User: What is the target?

Model: It is YdaF, a bacterial ribosomal N-acetyltransferase, paired here with a 73-residue minibinder.

User: These are the sequences.

Target: MFSYQLDSDTTLELLAPRHAQELYRVVDENRDHLRPWLGWVEETKSVSDVQGFIRAVQTQVGGNSGFQTAIRHKGDLAGMIGMHGIQWTHRSSSIGYWLAKRLQGQGIMTRACSAYLRHCFGELGLHRMEIRCATDNERSRAIPERLGFTNEGTLRDAEWVTNRFVSHVVYGLLSKDWRKQ

Starting binder: SSLSFLSRLSKKPLRNFYRNVKFNWDYLLLEGMSEEEKKEYQEIMRELDELAERGDKEEFKRILEEARKRYFQ

Computed backbone of the complex, before any changes:
Amino acid sequence: MFSYQLDSDTTLELLAPRHAQELYRVVDENRDHLRPWLGWVEETKSVSDVQGFIRAVQTQVGGNSGFQTAIRHKGDLAGMIGMHGIQWTHRSSSIGYWLAKRLQGQGIMTRACSAYLRHCFGELGLHRMEIRCATDNERSRAIPERLGFTNEGTLRDAEWVTNRFVSHVVYGLLSKDWRKQ
Amino acid sequence: SSLSFLSRLSKKPLRNFYRNVKFNWDYLLLEGMSEEEKKEYQEIMRELDELAERGDKEEFKRILEEARKRYFQ
Repeated sequence: MFSYQLDSDTTLELLAPRHAQELYRVVDENRDHLRPWLGWVEETKSVSDVQGFIRAVQTQVGGNSGFQTAIRHKGDLAGMIGMHGIQWTHRSSSIGYWLAKRLQGQGIMTRACSAYLRHCFGELGLHRMEIRCATDNERSRAIPERLGFTNEGTLRDAEWVTNRFVSHVVYGLLSKDWRKQ
Repeated sequence: SSLSFLSRLSKKPLRNFYRNVKFNWDYLLLEGMSEEEKKEYQEIMRELDELAERGDKEEFKRILEEARKRYFQ
């Protein structure tokens, strides 16, 4: 049993091969919305590409370097949230996410990130969590800002996305800051 | 990936790491195992549990490295 009930309409499901077709469909239907922020979108051209991604995720899980979950809303797959790896010596990790355009503005991703923080600071005993957002991605940035992350600065031209360099704001949150909330 | 970082973990972080390993590996491995394979796997996991509980980082690392090779290579 590898799912988590986030609210009455929404579950997080550990990513598995059975998700491949649905995940491809959501990506394909949301390309214009995702492409400006996510360099992998252009390279996701078939279900087979998603199958490859899922295999890589399973290697990450087997190596204890984080995991990825699909977001299911009212029965339909709607996005993803996951970890980019765990630095166990430093007790730190980072969260990445995306959501289908039609579900923006409903608090879904804020609640999903909160569940990840609860798990990471609690069960995993981590000390620090990061979220990196493109400087001009206001929706993505709103999530760590609502959750009380500290804006720790900007990494200039940190990522090549499709046809441009994107700068990243680095948001950090410490376990002690999470517990005060 | 290297497991050298395990020697730097104190007892509670080592136990948290073990719980994460068990949760993830149960998810990836159990459904595909025969009853004989499950028995062997569960014995290895029990040994890791005991080592993490005692804080025996070096033996934990050694056993975990062997298990990774066995189940994920």

What is the site like?

Model: It includes the target's hydrophobic Phe2, Leu14, Val61, Phe67, Trp88 and Leu124, exposed backbone at Gly62 and Gly63, and polar Asn64, Thr89 and His119. Every structure and every gain or loss described here is a computational estimate, not a measurement.

User: What comes of changing the binder's leucine 9 to histidine, phenylalanine 17 to lysine and arginine 68 to tyrosine?

Model: This mutant ranks lower than the start, our baseline. Neither has a reliable placement on the target, so contacts cannot explain why.

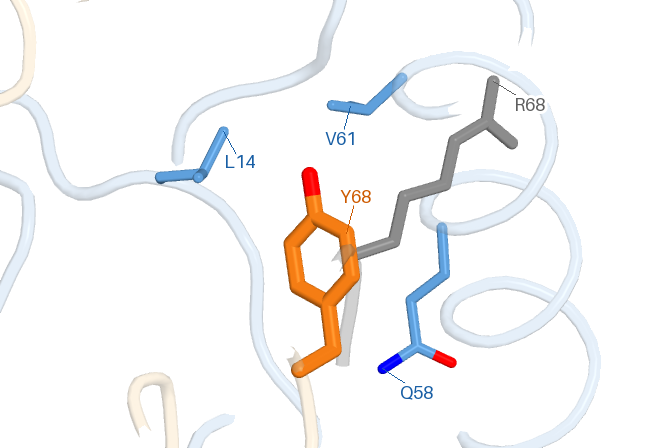
Arginine 68 to tyrosine near target Leu14, Gln58 and Val61, with the old side chain gray, the new orange and the target blue. In every panel, a dashed line is a polar contact in that particular model; only those that persist from model to model count as bonds in the text.

User: And arginine 8 to lysine, phenylalanine 23 to tyrosine and phenylalanine 72 to proline?

Model: Predicted binding is weaker, and the pose remains uncertain. Proline may disturb the binder's fourth helix.

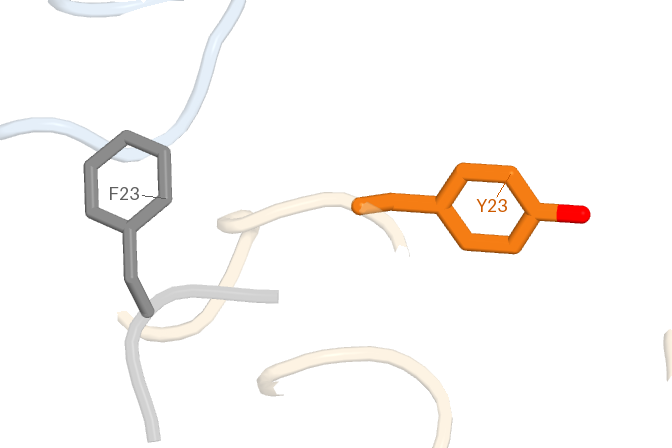
Phenylalanine 23 to tyrosine, with no target residue close enough to draw.

User: What about phenylalanine 5 to valine, asparagine 20 to glutamine and tyrosine 27 to valine?

Model: It is a poorer predicted binder, with no dependable contacts to interpret.

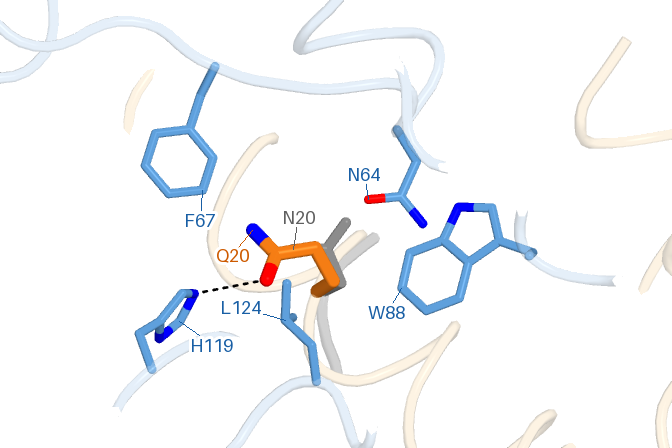
Asparagine 20 to glutamine amid target Asn64, Phe67, Trp88, His119 and Leu124.

User: And phenylalanine 5 to glutamate, arginine 8 to lysine and asparagine 20 to glutamine?

Model: This mutant ranks higher and becomes the baseline. A credible pose appears: Gln20 nestles among the target's Asn64, Phe67, Trp88 and Leu124 and hydrogen-bonds to its His119, perhaps helped by glutamine's longer reach. Glu5 hydrogen-bonds to the target's Trp88 backbone and Thr89, which Lys8 also touches. Lys8 and Gln20 each appeared in a losing mutant, so the combination may matter.

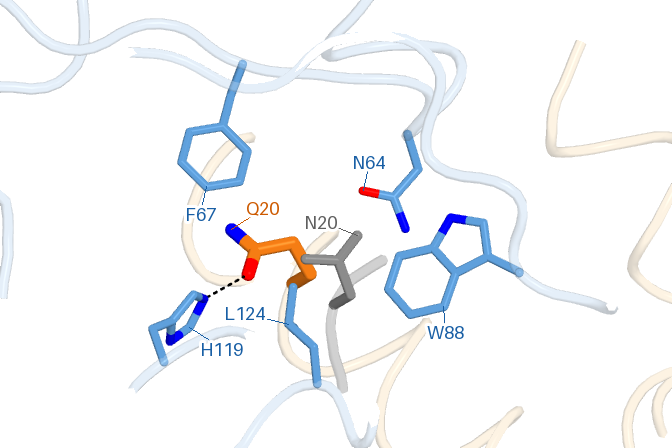
Asparagine 20 to glutamine beside target Phe67, Trp88 and His119.

User: Proline 13 to methionine, asparagine 16 to proline and leucine 64 to phenylalanine?

Model: Predicted binding is much stronger, and all three carry forward. Binder positions 13 and 64 had no stable contact; now Met13 lies against the target's Trp88 and Arg91, and Phe64 against its Gly63. Pro16 keeps asparagine's contact with target Leu124. Added nonpolar packing plausibly helps, though no replacement is isolated.

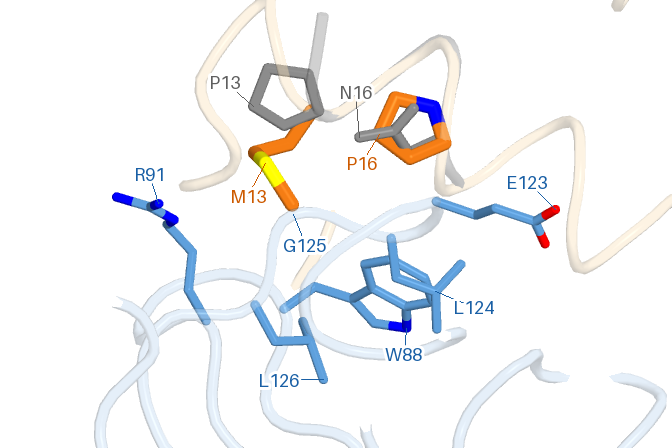
Asparagine 16 to proline and proline 13 to methionine near target Trp88, Arg91 and Leu124.

User: How about glutamate 5 to arginine, leucine 9 to tyrosine and phenylalanine 17 to tyrosine?

Model: The mutant is predicted to bind more weakly. Arg5 loses glutamate's hydrogen bonds and only grazes target Thr89, while Tyr9 gives up leucine's contact with target Trp88. Tyr17 preserves its contacts, so suspicion falls on the other two.

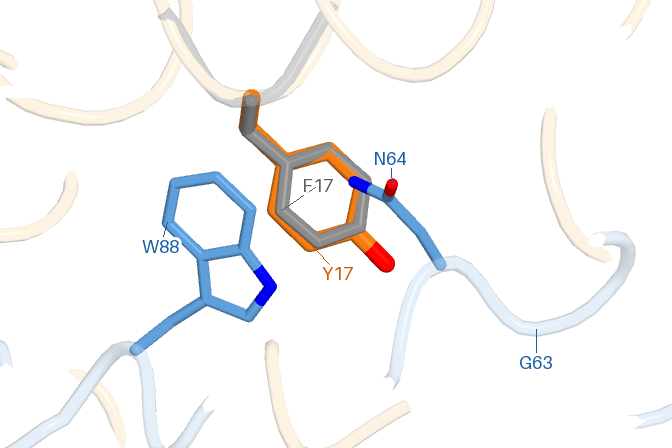
Phenylalanine 17 to tyrosine beside target Asn64 and Trp88.

User: Serine 2 to aspartate, valine 21 to leucine and glutamine 73 to leucine?

Model: These are predicted to weaken binding. Asp2 mostly withdraws from target Gly63, Leu21 still meets target Asn64, and position 73 stays off the interface. Contacts elsewhere come and go, leaving the cause unclear.

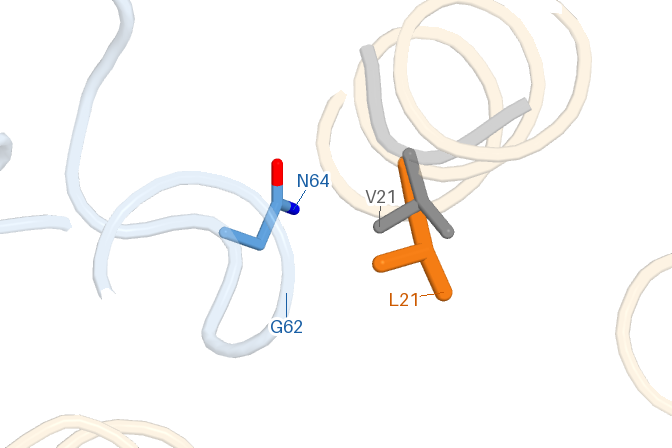
Valine 21 to leucine near target Gly62 and Asn64.

User: What of phenylalanine 17 to alanine, phenylalanine 64 to serine and arginine 68 to alanine?

Model: It ranks far lower, and the pose becomes unreliable. The old side chains covered the target's Asn64, Trp88, Gly63 and Gly62, and small ones probably cannot span those gaps.

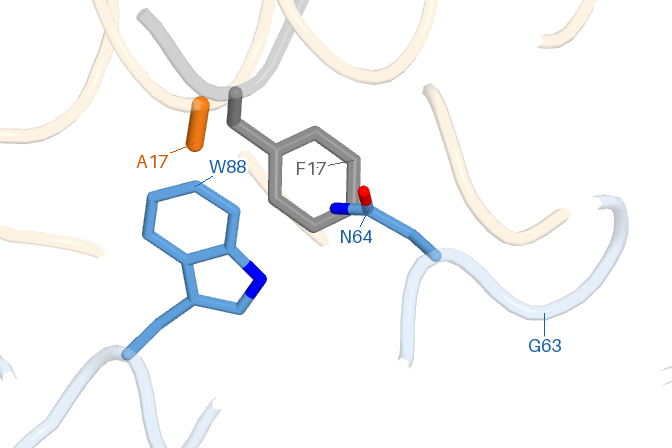
Phenylalanine 17 to alanine near target Gly63, Asn64 and Trp88.

User: Methionine 13 to lysine, phenylalanine 17 to tyrosine and asparagine 24 to aspartate?

Model: Predicted binding is much weaker, with no trustworthy pose. Tyr17 was compatible with a pose earlier, so the charges are likelier causes: Lys13 would face the target's positive Arg91, and Asp24 its nonpolar Leu14 and Val61.

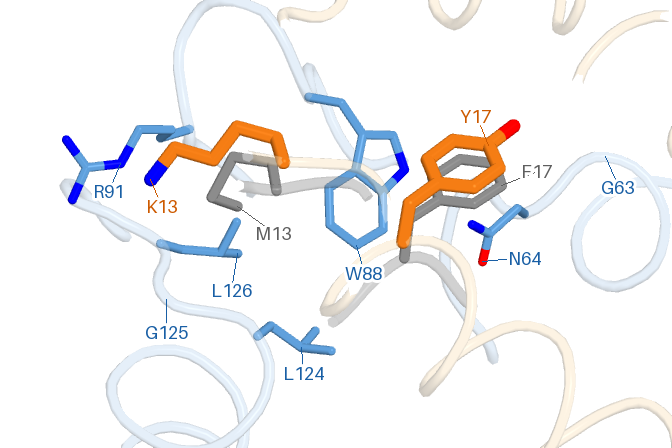
Phenylalanine 17 to tyrosine and methionine 13 to lysine near target Asn64, Trp88 and Arg91.

User: And glutamate 5 to phenylalanine with tyrosine 27 to isoleucine?

Model: The pair is predicted to strengthen binding and joins the baseline. The restored Phe5 trades hydrogen bonds for packing against target Trp88 and Thr89. Ile27 drops tyrosine's hydrogen bonds to target Phe2 and Arg18 but still rests on Phe2 and Leu14. Nonpolar fit seems to compensate, though either replacement could be responsible.

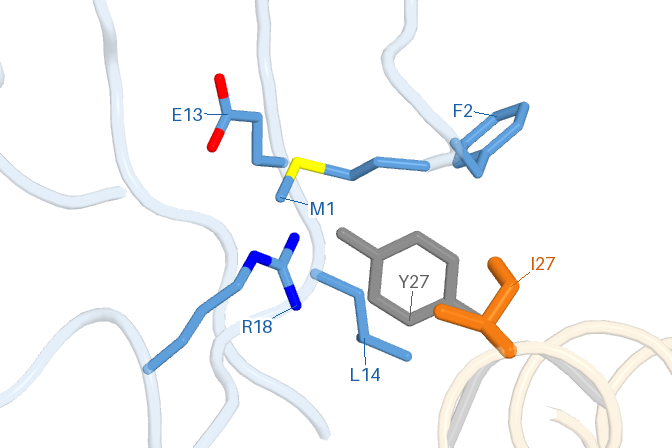
Tyrosine 27 to isoleucine near target Phe2, Leu14 and Arg18.

User: Glutamine 20 to tyrosine, leucine 28 to glutamate and phenylalanine 64 to leucine?

Model: This is a far poorer predicted binder that no longer docks convincingly. Tyrosine may crowd the pocket where Gln20 reached target His119, glutamate brings charge to the target's Leu14, Ala16 and Val61, and leucine may cover its Gly63 less well.

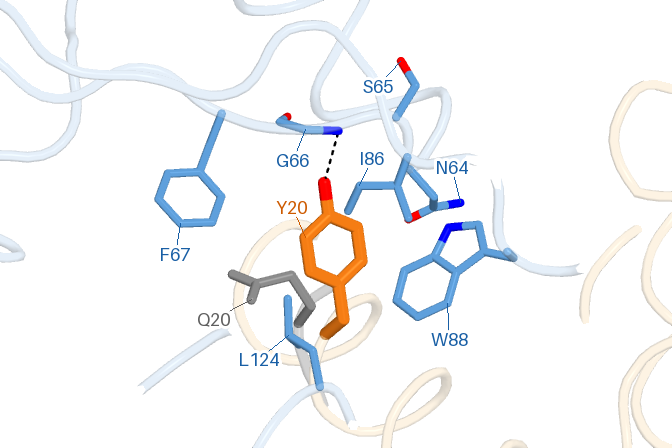
Glutamine 20 to tyrosine among target Asn64, Phe67, Trp88 and Leu124.

User: Leucine 9 to phenylalanine and leucine 28 to tyrosine?

Model: The mutant ranks lower. Phe9 retains leucine's partners, while Tyr28 leaves target Ala16, reaches Gln58 and hydrogen-bonds to the Leu15 backbone. The binder's Phe5 loses target Thr89, so extra bulk may shift the fit.

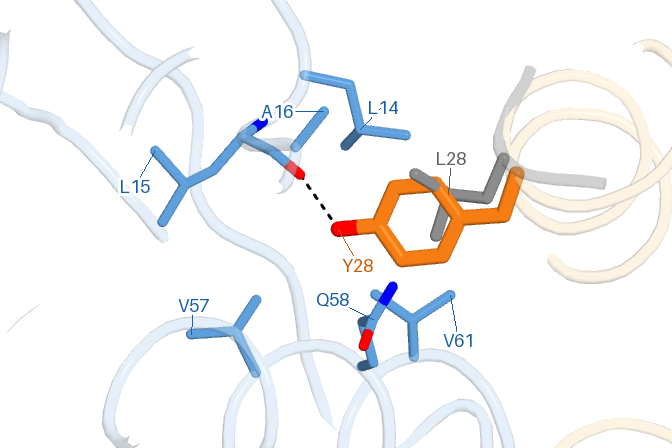
Leucine 28 to tyrosine near target Leu14, Leu15, Gln58 and Val61.

User: What about leucine 9 to valine and asparagine 24 to tryptophan?

Model: Predicted binding is weaker. Trp24 extends to target Phe2 and Phe67, but the shorter Val9 loses target Thr89, as does Phe5, and Gln20 leaves target Trp88. Those losses may outweigh the gain.

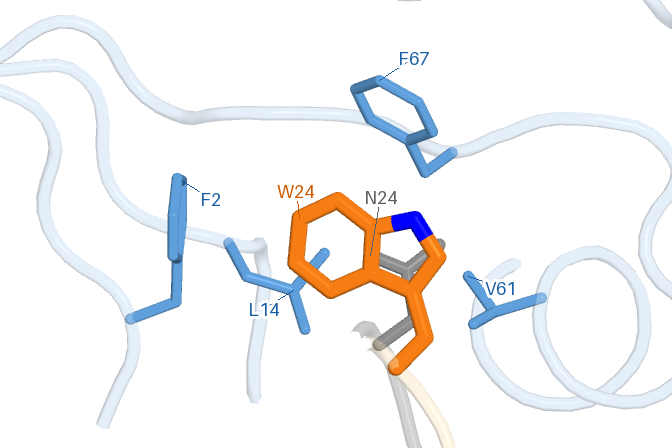
Asparagine 24 to tryptophan among target Phe2, Leu14, Val61 and Phe67.

User: Phenylalanine 23 to aspartate, asparagine 24 to aspartate and phenylalanine 64 to tyrosine?

Model: It is predicted to bind far more weakly, without a settled pose. Positions 23 and 24 lay against the target's Phe2, Leu14 and Val61, where burying carboxylates is probably costly. Tyr64's share is unknown.

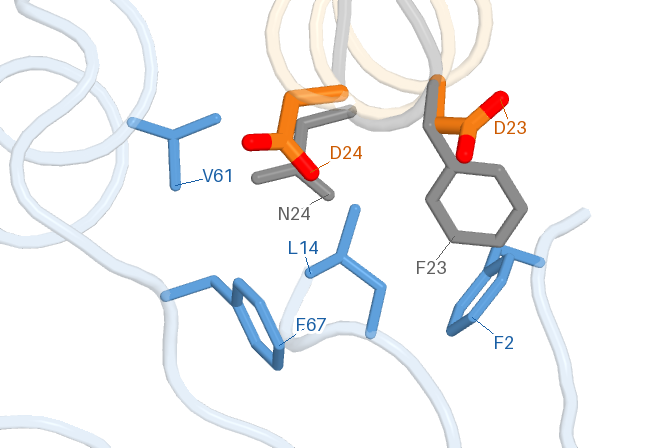
Asparagine 24 to aspartate and phenylalanine 23 to aspartate near target Phe2, Leu14 and Val61.

User: Phenylalanine 5 to tryptophan, asparagine 24 to glycine and leucine 28 to phenylalanine?

Model: This one ranks much lower. Trp5 keeps the same partners, but Gly24 loses target Leu14 and scarcely reaches Val61, and Phe28 exchanges target Ala16 for Gln58. Glycine may leave a cavity and loosen the helix.

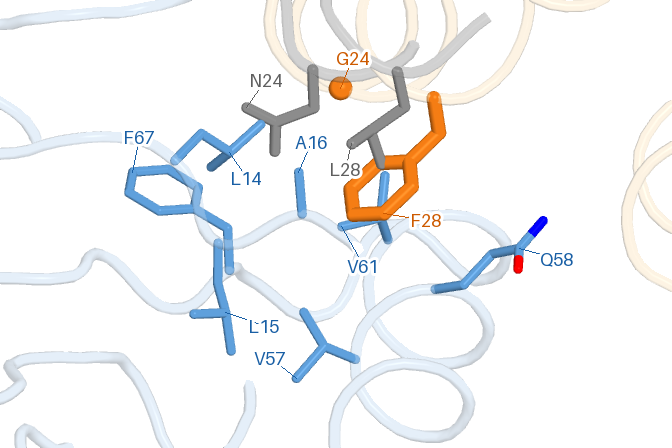
Leucine 28 to phenylalanine and asparagine 24 to glycine near target Leu14, Gln58 and Val61.

User: And leucine 9 to isoleucine with phenylalanine 72 to valine?

Model: They are predicted to weaken binding greatly. Ile9 still touches target Trp88 and Thr89, and Val72 target Gly62. Gln20 loses the target's Phe67 and Trp88, hinting at a shift, but contacts hardly explain so large a drop.

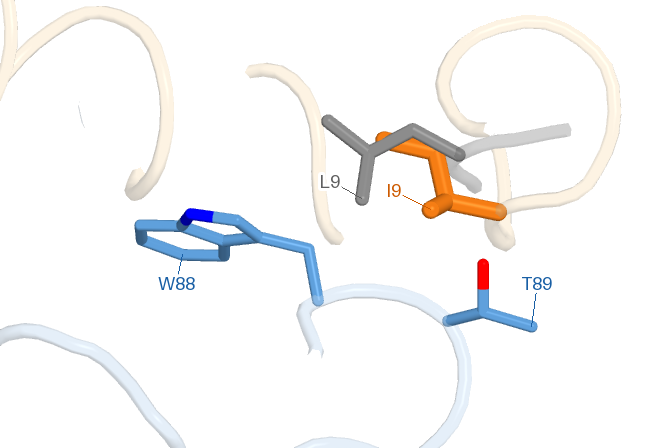
Leucine 9 to isoleucine beside target Trp88 and Thr89.

User: Leucine 9 to arginine, phenylalanine 23 to leucine and tryptophan 25 to alanine?

Model: Predicted binding is far weaker, and the placement turns uncertain. Alanine removes Trp25's hydrogen bond to the target's Val61 backbone and its cover over Gly62. Charge beside target Trp88 and a smaller partner for target Phe2 may also hurt.

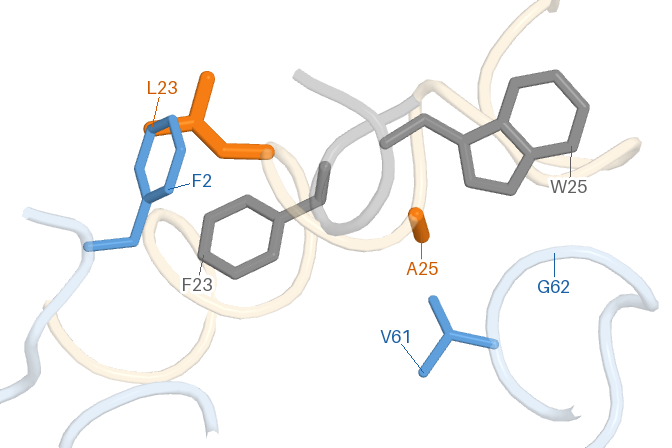
Phenylalanine 23 to leucine and tryptophan 25 to alanine near target Phe2, Val61 and Gly62.

User: Which design is best overall?

Model: The baseline carrying Lys8, Met13, Pro16, Gln20, Ile27 and Phe64, with Phe5 restored, ranks far above the start and has a confidently modelled interface.

Final binder: SSLSFLSKLSKKMLRPFYRQVKFNWDILLLEGMSEEEKKEYQEIMRELDELAERGDKEEFKRIFEEARKRYFQ

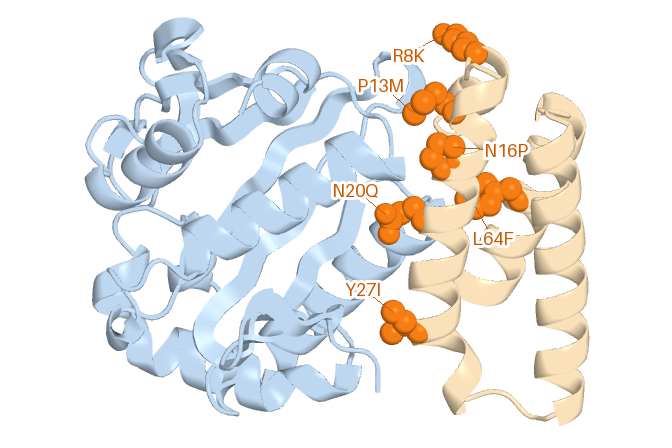
The final complex, with the target pale blue, the binder pale orange and side chains that differ from the start as orange spheres.

User: What does this target want from a binder?

Model: The predictions favor a largely nonpolar face, carried mainly by the binder's second helix. Hydrophobic Phe5, Leu9, Met13 and Phe17 surround target Trp88, Pro16 meets target Leu124, and Gln20 offers a polar tip to target His119. Phe23, Ile27, Leu28 and a compact, neutral Asn24 cover the target's patch of Phe2, Leu14 and Val61. Large side chains, Trp25, Phe64, Arg68 and Phe72, lie over the target's Gly62 and Gly63.

The predictions disfavor charge at binder positions 9, 13, 23, 24 and 28, aromatic rings at 9, 20, 24 and 28, and shrinking the large contact residues. Every mutant changes several positions, so these preferences are inferences from combinations.